The target is a pyruvate kinase C-terminal domain-containing protein from Bacteria candidate phyla.

Target sequence: MKHEVYYWARPGKQNTDKTMEVALKRGKQLKIKHFVVASCSGYTTKRLLKKGEGISIISVSHQVGFRTSGQSEMSKKTEEYLTKKGVTVYTGTHFFGGLGRAIRFRFGGLEVEELAANTLRILGQGVKVAVEIAIMALDAGLIPYDKEVISIGGTGQGADTAIVCLPKHGKEFFSFDVREIICKPRLRK

Starting antibody Fv, numbered sequentially along each chain: VH: QVQLVQSGSEVKKPGASVKVSCKASGYNFDYYEYSWVRQAPGQGLEWMGWIESNDGEVKYGNNLQGRVTVTTDTSTATAYMEVRSLTSDDTAVYYCARTPFYKGDMVLDVWGQGTLVTVSS VL: DVVMTQSPLSLPVTLGQPASISCRSSQSLDDILGNTSLNWFQQRPGQSPRRLIYKVSNRASGVPDRFSGSGSGTTFTLKISRVEAEDVGIYYCMQSDDYKATFGQGTKVEIK

Predicted starting complex, target first:
Amino acid sequence: MKHEVYYWARPGKQNTDKTMEVALKRGKQLKIKHFVVASCSGYTTKRLLKKGEGISIISVSHQVGFRTSGQSEMSKKTEEYLTKKGVTVYTGTHFFGGLGRAIRFRFGGLEVEELAANTLRILGQGVKVAVEIAIMALDAGLIPYDKEVISIGGTGQGADTAIVCLPKHGKEFFSFDVREIICKPRLRK
Amino acid sequence: QVQLVQSGSEVKKPGASVKVSCKASGYNFDYYEYSWVRQAPGQGLEWMGWIESNDGEVKYGNNLQGRVTVTTDTSTATAYMEVRSLTSDDTAVYYCARTPFYKGDMVLDVWGQGTLVTVSS
Amino acid sequence: DVVMTQSPLSLPVTLGQPASISCRSSQSLDDILGNTSLNWFQQRPGQSPRRLIYKVSNRASGVPDRFSGSGSGTTFTLKISRVEAEDVGIYYCMQSDDYKATFGQGTKVEIK
Repeated sequence: MKHEVYYWARPGKQNTDKTMEVALKRGKQLKIKHFVVASCSGYTTKRLLKKGEGISIISVSHQVGFRTSGQSEMSKKTEEYLTKKGVTVYTGTHFFGGLGRAIRFRFGGLEVEELAANTLRILGQGVKVAVEIAIMALDAGLIPYDKEVISIGGTGQGADTAIVCLPKHGKEFFSFDVREIICKPRLRK
Repeated sequence: QVQLVQSGSEVKKPGASVKVSCKASGYNFDYYEYSWVRQAPGQGLEWMGWIESNDGEVKYGNNLQGRVTVTTDTSTATAYMEVRSLTSDDTAVYYCARTPFYKGDMVLDVWGQGTLVTVSS
Repeated sequence: DVVMTQSPLSLPVTLGQPASISCRSSQSLDDILGNTSLNWFQQRPGQSPRRLIYKVSNRASGVPDRFSGSGSGTTFTLKISRVEAEDVGIYYCMQSDDYKATFGQGTKVEIK
């Protein structure tokens, strides 16, 4: 099988629309209907929603309290809009950033979750995010088990990375199957 | 019935501001984006700006940046456009038009009746 | 910025005869998904514009089948197979992305 991989010159938000276009094109070719997208404010999810037809979108936001204790970064108005359009909005503890982050903040050191995350970042921040949110969505029961999904991540805001994956639950992390990299930044910075 | 009804014509002096309203009926205002297009006498159509009604994101045409403000009020299902520091070159019919949240399939699918703004000394 | 250029700018036609309007863009309007957001609008004398054609070749609701659109990349055409008196007016092509739009200069269609 021969297929193109897209490489953006630099990471970041400016790649969002082209990332959505190439991810949606590959999804049609592979008949994949489940898309998982990282989105703090809903910006990235809206870009996918505007371009996608006949797909199931799971929008994974930052956990409540990520920036300010007790506060969500997605407005209630935006969440209601997305939900009305059929998007599932999920908020939960970050797979790589939960208890291990608390232990590091209190006692220092490098936690196993952080090591796993930084290993994935060799392929770029967007790949780490794409893997993370697919696990979170599967553990929440929002995507089918044993089916390919397209997971979309990025560097900071927006999207620059899309993968085809067969997700596994967090307890089976090392069985997670990244089957294709549809696009990613050529440079990590 | 789906329609956009604009406020009435206005005569303004140079240096004044004008605010045109565009009231929607017959559909859910929140699921649409709103554009403003003007047409000077005997001239073509010029896109002025755009607003996403849900989150208030805006974009403006290059020729009008800094003088034009577009807004929406979802509680009254009304879009607004304001042009400040009017000159005689701003004499035009101003149209509002909607775009549904579909990948451009129905871009500017419903138009208001137009509002004539005349700027004269 | 995308520039849209129409030709001709004035098109006198005889009733019952075909008419053809050309539109060129300064860059390709095709996206990676294969979509092309090129639209045609009609403005009859004294009226608001109305949409005729979207996505190059799709007629909007209520538009007679004598109107057709074609093209790809940077070159697009609106055709009227047999011009009727009600077809008098100005025709605009328009490109759009998700936010911004650019109109051509317009083509005035009038009966000789």

All the structures and binding outcomes here come from computation, and none has been measured.

We begin with heavy-chain W50Y and E52K, both in CDR-H2. The starting design is our template, and since it cannot be placed reliably on the target, neither old residue has a known partner. The modelled interaction gets weaker. This variant shrinks an aromatic ring and reverses a charge, but it has no dependable pose either, so we cannot say which change matters. We keep the template.

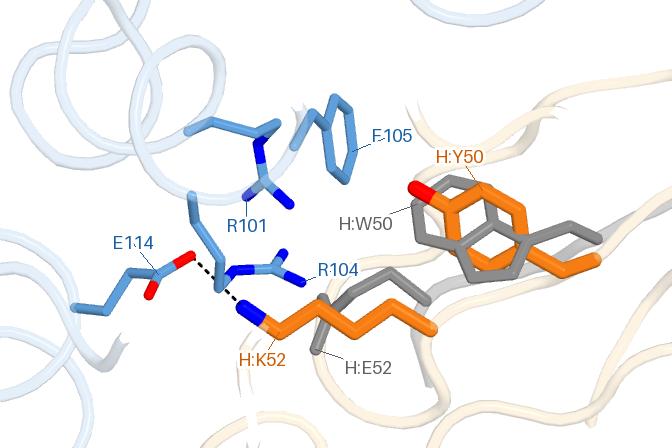
Heavy-chain W50Y and E52K near target R101, R104, F105 and E114, with the old binder laid onto the new pose, old side chains gray, new ones orange and target residues blue. Only one of the repeated predictions is pictured each time, with dashes for its possible hydrogen bonds; the description keeps to bonds found in a majority of the models.

The next variant pairs heavy-chain D105Y in CDR-H3 with light-chain D98L in CDR-L3. Again, we have no trustworthy contacts for the old residues. Predicted affinity falls, and the placement stays uncertain. Giving up two negative charges could be costly against a lysine-rich target, though that is only a guess from the chemistry.

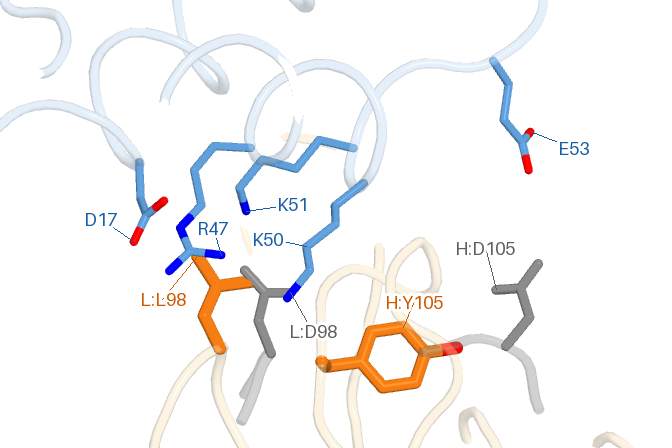
Heavy-chain D105Y and light-chain D98L, with target D17, R47, K50, K51 and E53.

Now take light-chain D31G and L33F, in CDR-L1, whose position against the target is also unknown. This is a poorer predicted binder. Glycine adds flexibility and phenylalanine adds bulk, but no convincing pose emerges, and there are no contacts to explain the result.

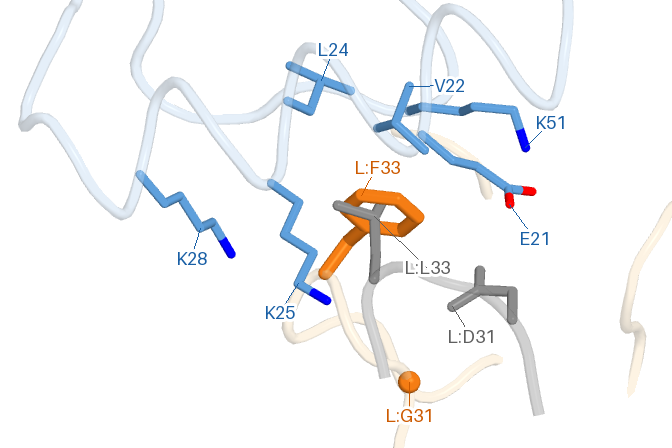
Light-chain D31G and L33F, with target E21, V22, L24, K25, K28 and K51.

Heavy-chain K103Q, in CDR-H3, comes together with light-chain D31K. Neither original side chain has an established partner. The pair is expected to hurt. One loop loses a positive charge and another trades negative for positive, but the complex remains too uncertain to interpret. The starting design stays as the template.

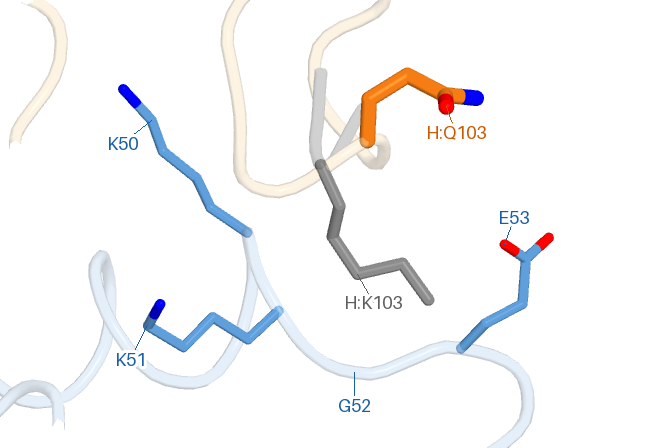
Heavy-chain K103Q, with target K50, K51, G52 and E53.

Next come heavy-chain N54P in CDR-H2 and Y102E in CDR-H3, again at positions with no reliable contacts. The modelled interaction gets much stronger, and we now have a pose we can read. Heavy-chain P54 lies against target K77 and makes a backbone hydrogen bond to target K46, both helical residues. Heavy-chain E102 only grazes target K50. Proline may steady its loop, and glutamate may suit the positive surface, but we cannot divide the credit. Both substitutions enter the template.

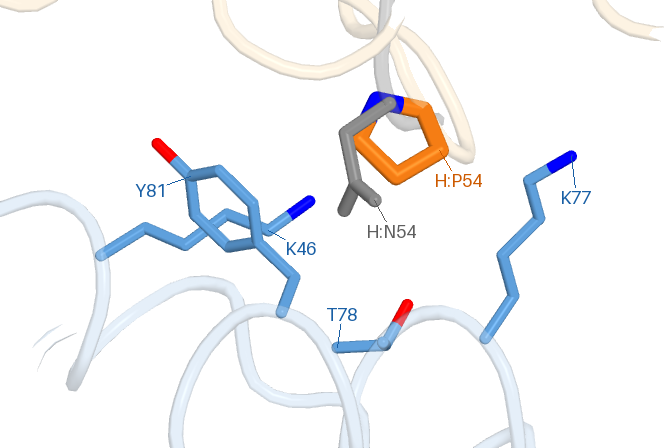
Heavy-chain N54P, with target K46, K77, T78 and Y81.

What about heavy-chain P54L on its own? It replaces the proline we just saw touching target K46 and K77. Predicted affinity rises. Leucine still rests on K77, but the backbone bond to K46 disappears, as does a hydrogen bond from heavy-chain D55 to target T78. Leucine may fit well against the hydrocarbon stem of the lysine, although the contacts alone do not account for the gain. We carry L54 forward.

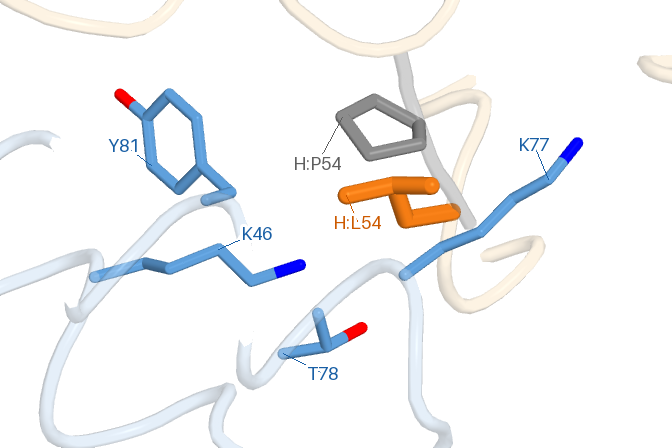
Heavy-chain P54L, with target K46, K77, T78 and Y81.

Further along CDR-H2, heavy-chain E57M replaces a glutamate that forms a salt bridge with target R47. The variant is expected to be a weaker binder. Methionine settles against target K13 and Y43, and in this template that packing apparently does not repay the lost charge pair. E57 stays.

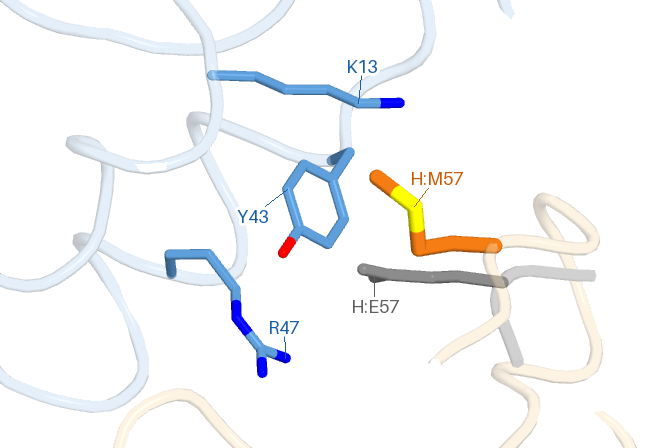
Heavy-chain E57M, with target K13, Y43 and R47.

Now combine heavy-chain L54P with E57M, replacing the leucine on target K77 and the glutamate paired with target R47. Predicted affinity falls sharply. This time proline finds no lasting contact, and methionine touches only target Y43. Heavy-chain E52 switches its salt bridge from target K46 to R47. Earlier comparisons favored both the leucine and the glutamate, so the two losses probably add up. The template is unchanged.

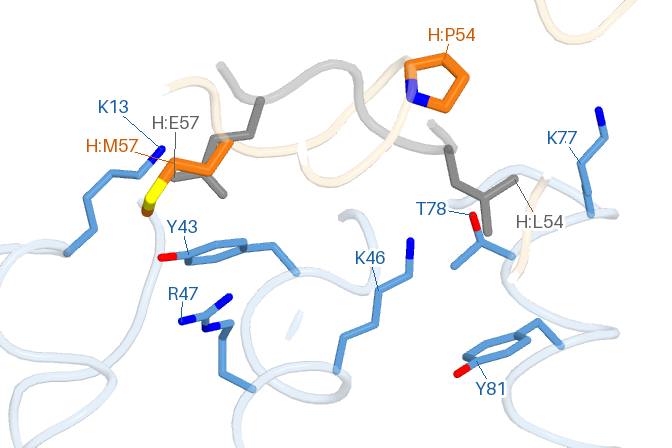
Heavy-chain L54P and E57M, with target K13, Y43, K46, R47, K77, T78 and Y81.

Another variant joins heavy-chain S53R to E57M. The serine, also in CDR-H2, has no persistent contact, while the glutamate has its bridge to target R47. Here we get a far poorer predicted binder. Methionine again lies on target Y43, the arginine brings its positive charge close to target K77, and heavy-chain T74 loses its hydrogen bond to that lysine. Because E57M alone costs less, repulsion from the arginine is a plausible source of the extra penalty. Neither substitution is kept.

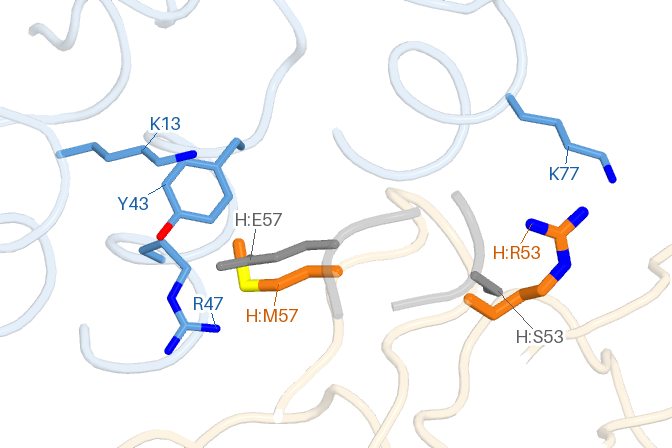
Heavy-chain S53R and E57M, with target K13, Y43, R47 and K77.

Consider heavy-chain L54P with P100E. The leucine sits on target K77, and the proline, in CDR-H3, makes no regular contact. The combination is expected to be a stronger binder. P54 regains its backbone bond to target K46 and nestles against K77, T78 and Y81. Heavy-chain E52 moves its salt bridge from target K46 to K50 while packing against K46. Heavy-chain D55 gains a hydrogen bond to target S75, and heavy-chain D30 lets go of target K77.

Notice that this variant differs from our earlier P54 template only by P100E, and it surpasses the leucine version that displaced that template. So P100E appears to be the helpful change. Since E100 has no stable partner, it may act through loop shape or overall charge. Both substitutions go into the template.

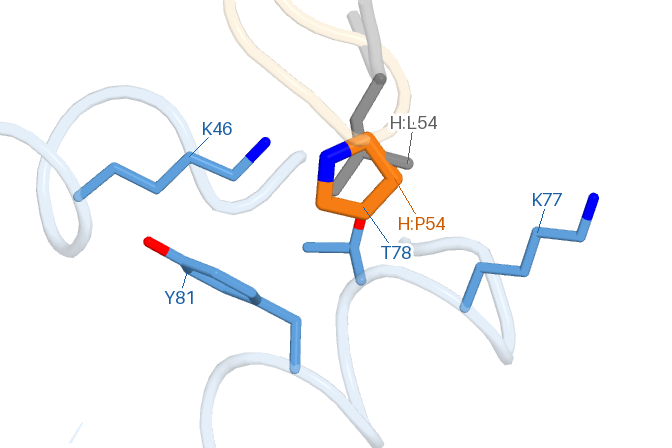
Heavy-chain L54P, with target K46, K77, T78 and Y81.

We turn to heavy-chain F101Q with light-chain I32W. The phenylalanine, in CDR-H3, leans on target K50. The isoleucine, in CDR-L1, fits against target E21 and V22 on a helix, with a backbone hydrogen bond to E21. The modelled interaction gets much weaker, and the binder no longer has a credible pose. Glutamine may give up useful nonpolar packing, tryptophan may be too bulky, or both. We retain the original residues.

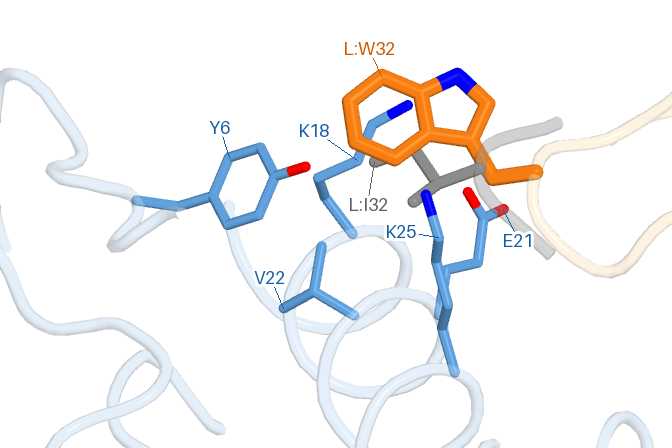
Light-chain I32W, with target Y6, K18, E21, V22 and K25.

In CDR-H1, heavy-chain E33P replaces a glutamate that is salt-bridged to target K50. This substitution is expected to hurt. Proline makes no sustained contact, and CDR-H2 rearranges its interactions. Heavy-chain E52, D55 and E57 all pair with target K46, while P54 loses its backbone bond to that lysine and D55 loses its bonds to target S75 and T78. The likely lesson is that position 33 needs an acid for K50, and that extra salt bridges elsewhere need not compensate. The template stands.

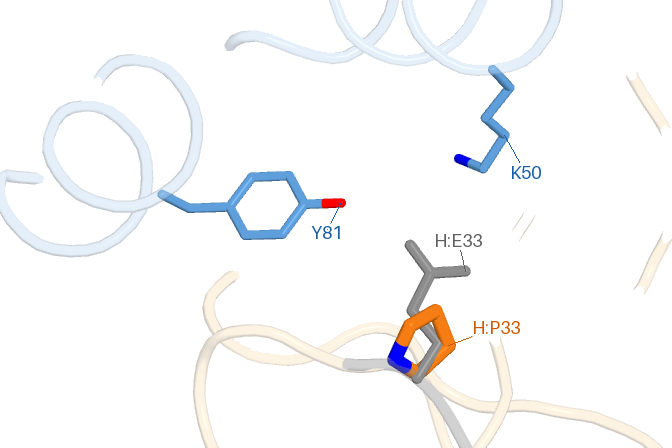
Heavy-chain E33P, with target K50 and Y81.

Light-chain D31Q changes an aspartate that presses against target E21, putting two negative charges close together. Predicted affinity falls. Glutamine removes the like-charge pairing but makes no steady contact of its own. Light-chain I32 loses its backbone bond to E21 and picks up target K25, and light-chain L33 comes away from E21. The aspartate may help hold CDR-L1 in a useful shape, enough to outweigh the repulsion. We keep it.

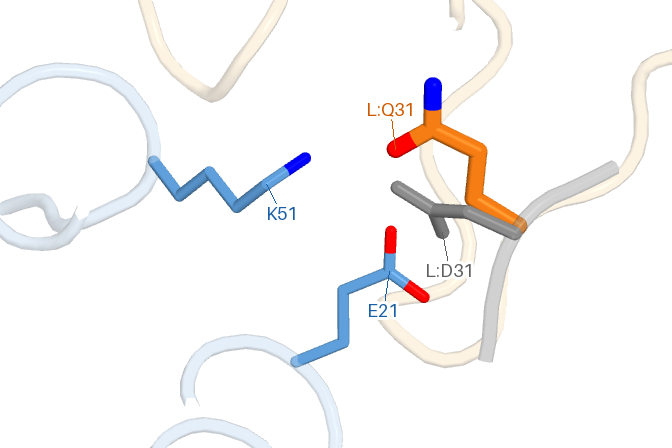
Light-chain D31Q, with target E21 and K51.

Now we pair heavy-chain E33D with E57M. E33 bridges to target K50, while E57 bridges to target R47 and touches Y43. The result is a better predicted binder. The shorter aspartate preserves the K50 salt bridge, and methionine lies along both Y43 and R47. Heavy-chain E52 adds packing on K50, and light-chain Y99 leaves K50 and gains a hydrogen bond to R47. Light-chain D31 stops packing on target E21, and I32 loses its backbone bond there, so that bond seems dispensable.

Methionine may be acceptable here because R47 has other polar partners, including heavy-chain E52. But E57M alone was unfavorable in an earlier template, and E33D is never tested alone, so neither can claim the gain. Both are carried forward.

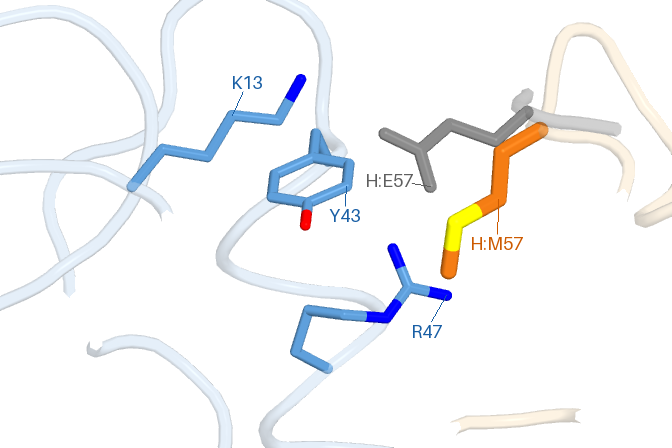
Heavy-chain E57M, with target K13, Y43 and R47.

That variant is the best overall. It carries heavy-chain E33D, N54P, E57M, P100E and Y102E, with the light chain unchanged. It has a confidently modelled interface and is expected to bind far more strongly than the starting design.

Final sequence: VH: QVQLVQSGSEVKKPGASVKVSCKASGYNFDYYDYSWVRQAPGQGLEWMGWIESPDGMVKYGNNLQGRVTVTTDTSTATAYMEVRSLTSDDTAVYYCARTEFEKGDMVLDVWGQGTLVTVSS VL: DVVMTQSPLSLPVTLGQPASISCRSSQSLDDILGNTSLNWFQQRPGQSPRRLIYKVSNRASGVPDRFSGSGSGTTFTLKISRVEAEDVGIYYCMQSDDYKATFGQGTKVEIK

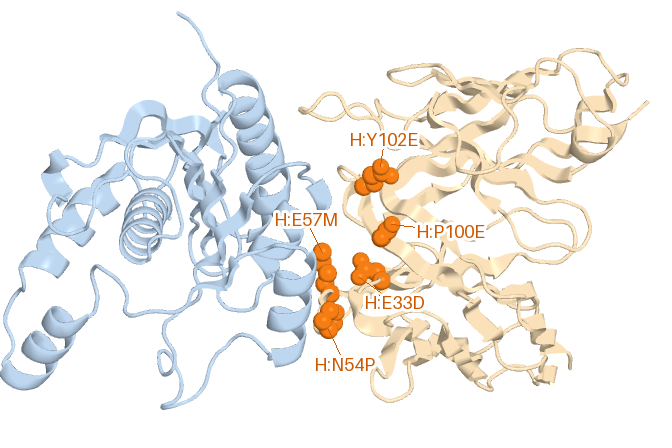
The whole final complex, with the target pale blue, the binder pale orange and side chains that differ from the start as orange spheres.

So what does this target want? The predictions favor acidic side chains around its basic helix carrying K46, R47 and K50. Heavy-chain D33 pairs with K50, and E52 with both R47 and K50. Nonpolar packing surrounds those pairs, with heavy-chain F101 on K50 and M57 on Y43 and R47, although methionine is supported only in its final combination. Light-chain Y99 adds a hydrogen bond to R47, and heavy-chain G104 bonds to K50 backbone to backbone.

Near target K77 and Y81, the models favor a nonpolar residue at heavy-chain 54, proline or leucine depending on context. Beside it, heavy-chain D55 hydrogen-bonds to target S75 and T78, and heavy-chain Y31 covers target Y81 and K84. At the edges, heavy-chain K103 pairs with target E53, and the aliphatic light-chain I32 and L33 cover the target helix from E21 to K25. Glutamate at heavy-chain 100 is favored even without a direct contact.

The predictions argue against a positive charge next to target K77, against replacing the acid at heavy-chain 33 with proline, and against making heavy-chain F101 polar while enlarging light-chain I32. They also favor keeping light-chain D31 despite its acidic neighbor on the target, since relieving an apparent repulsion can disturb the loop around it.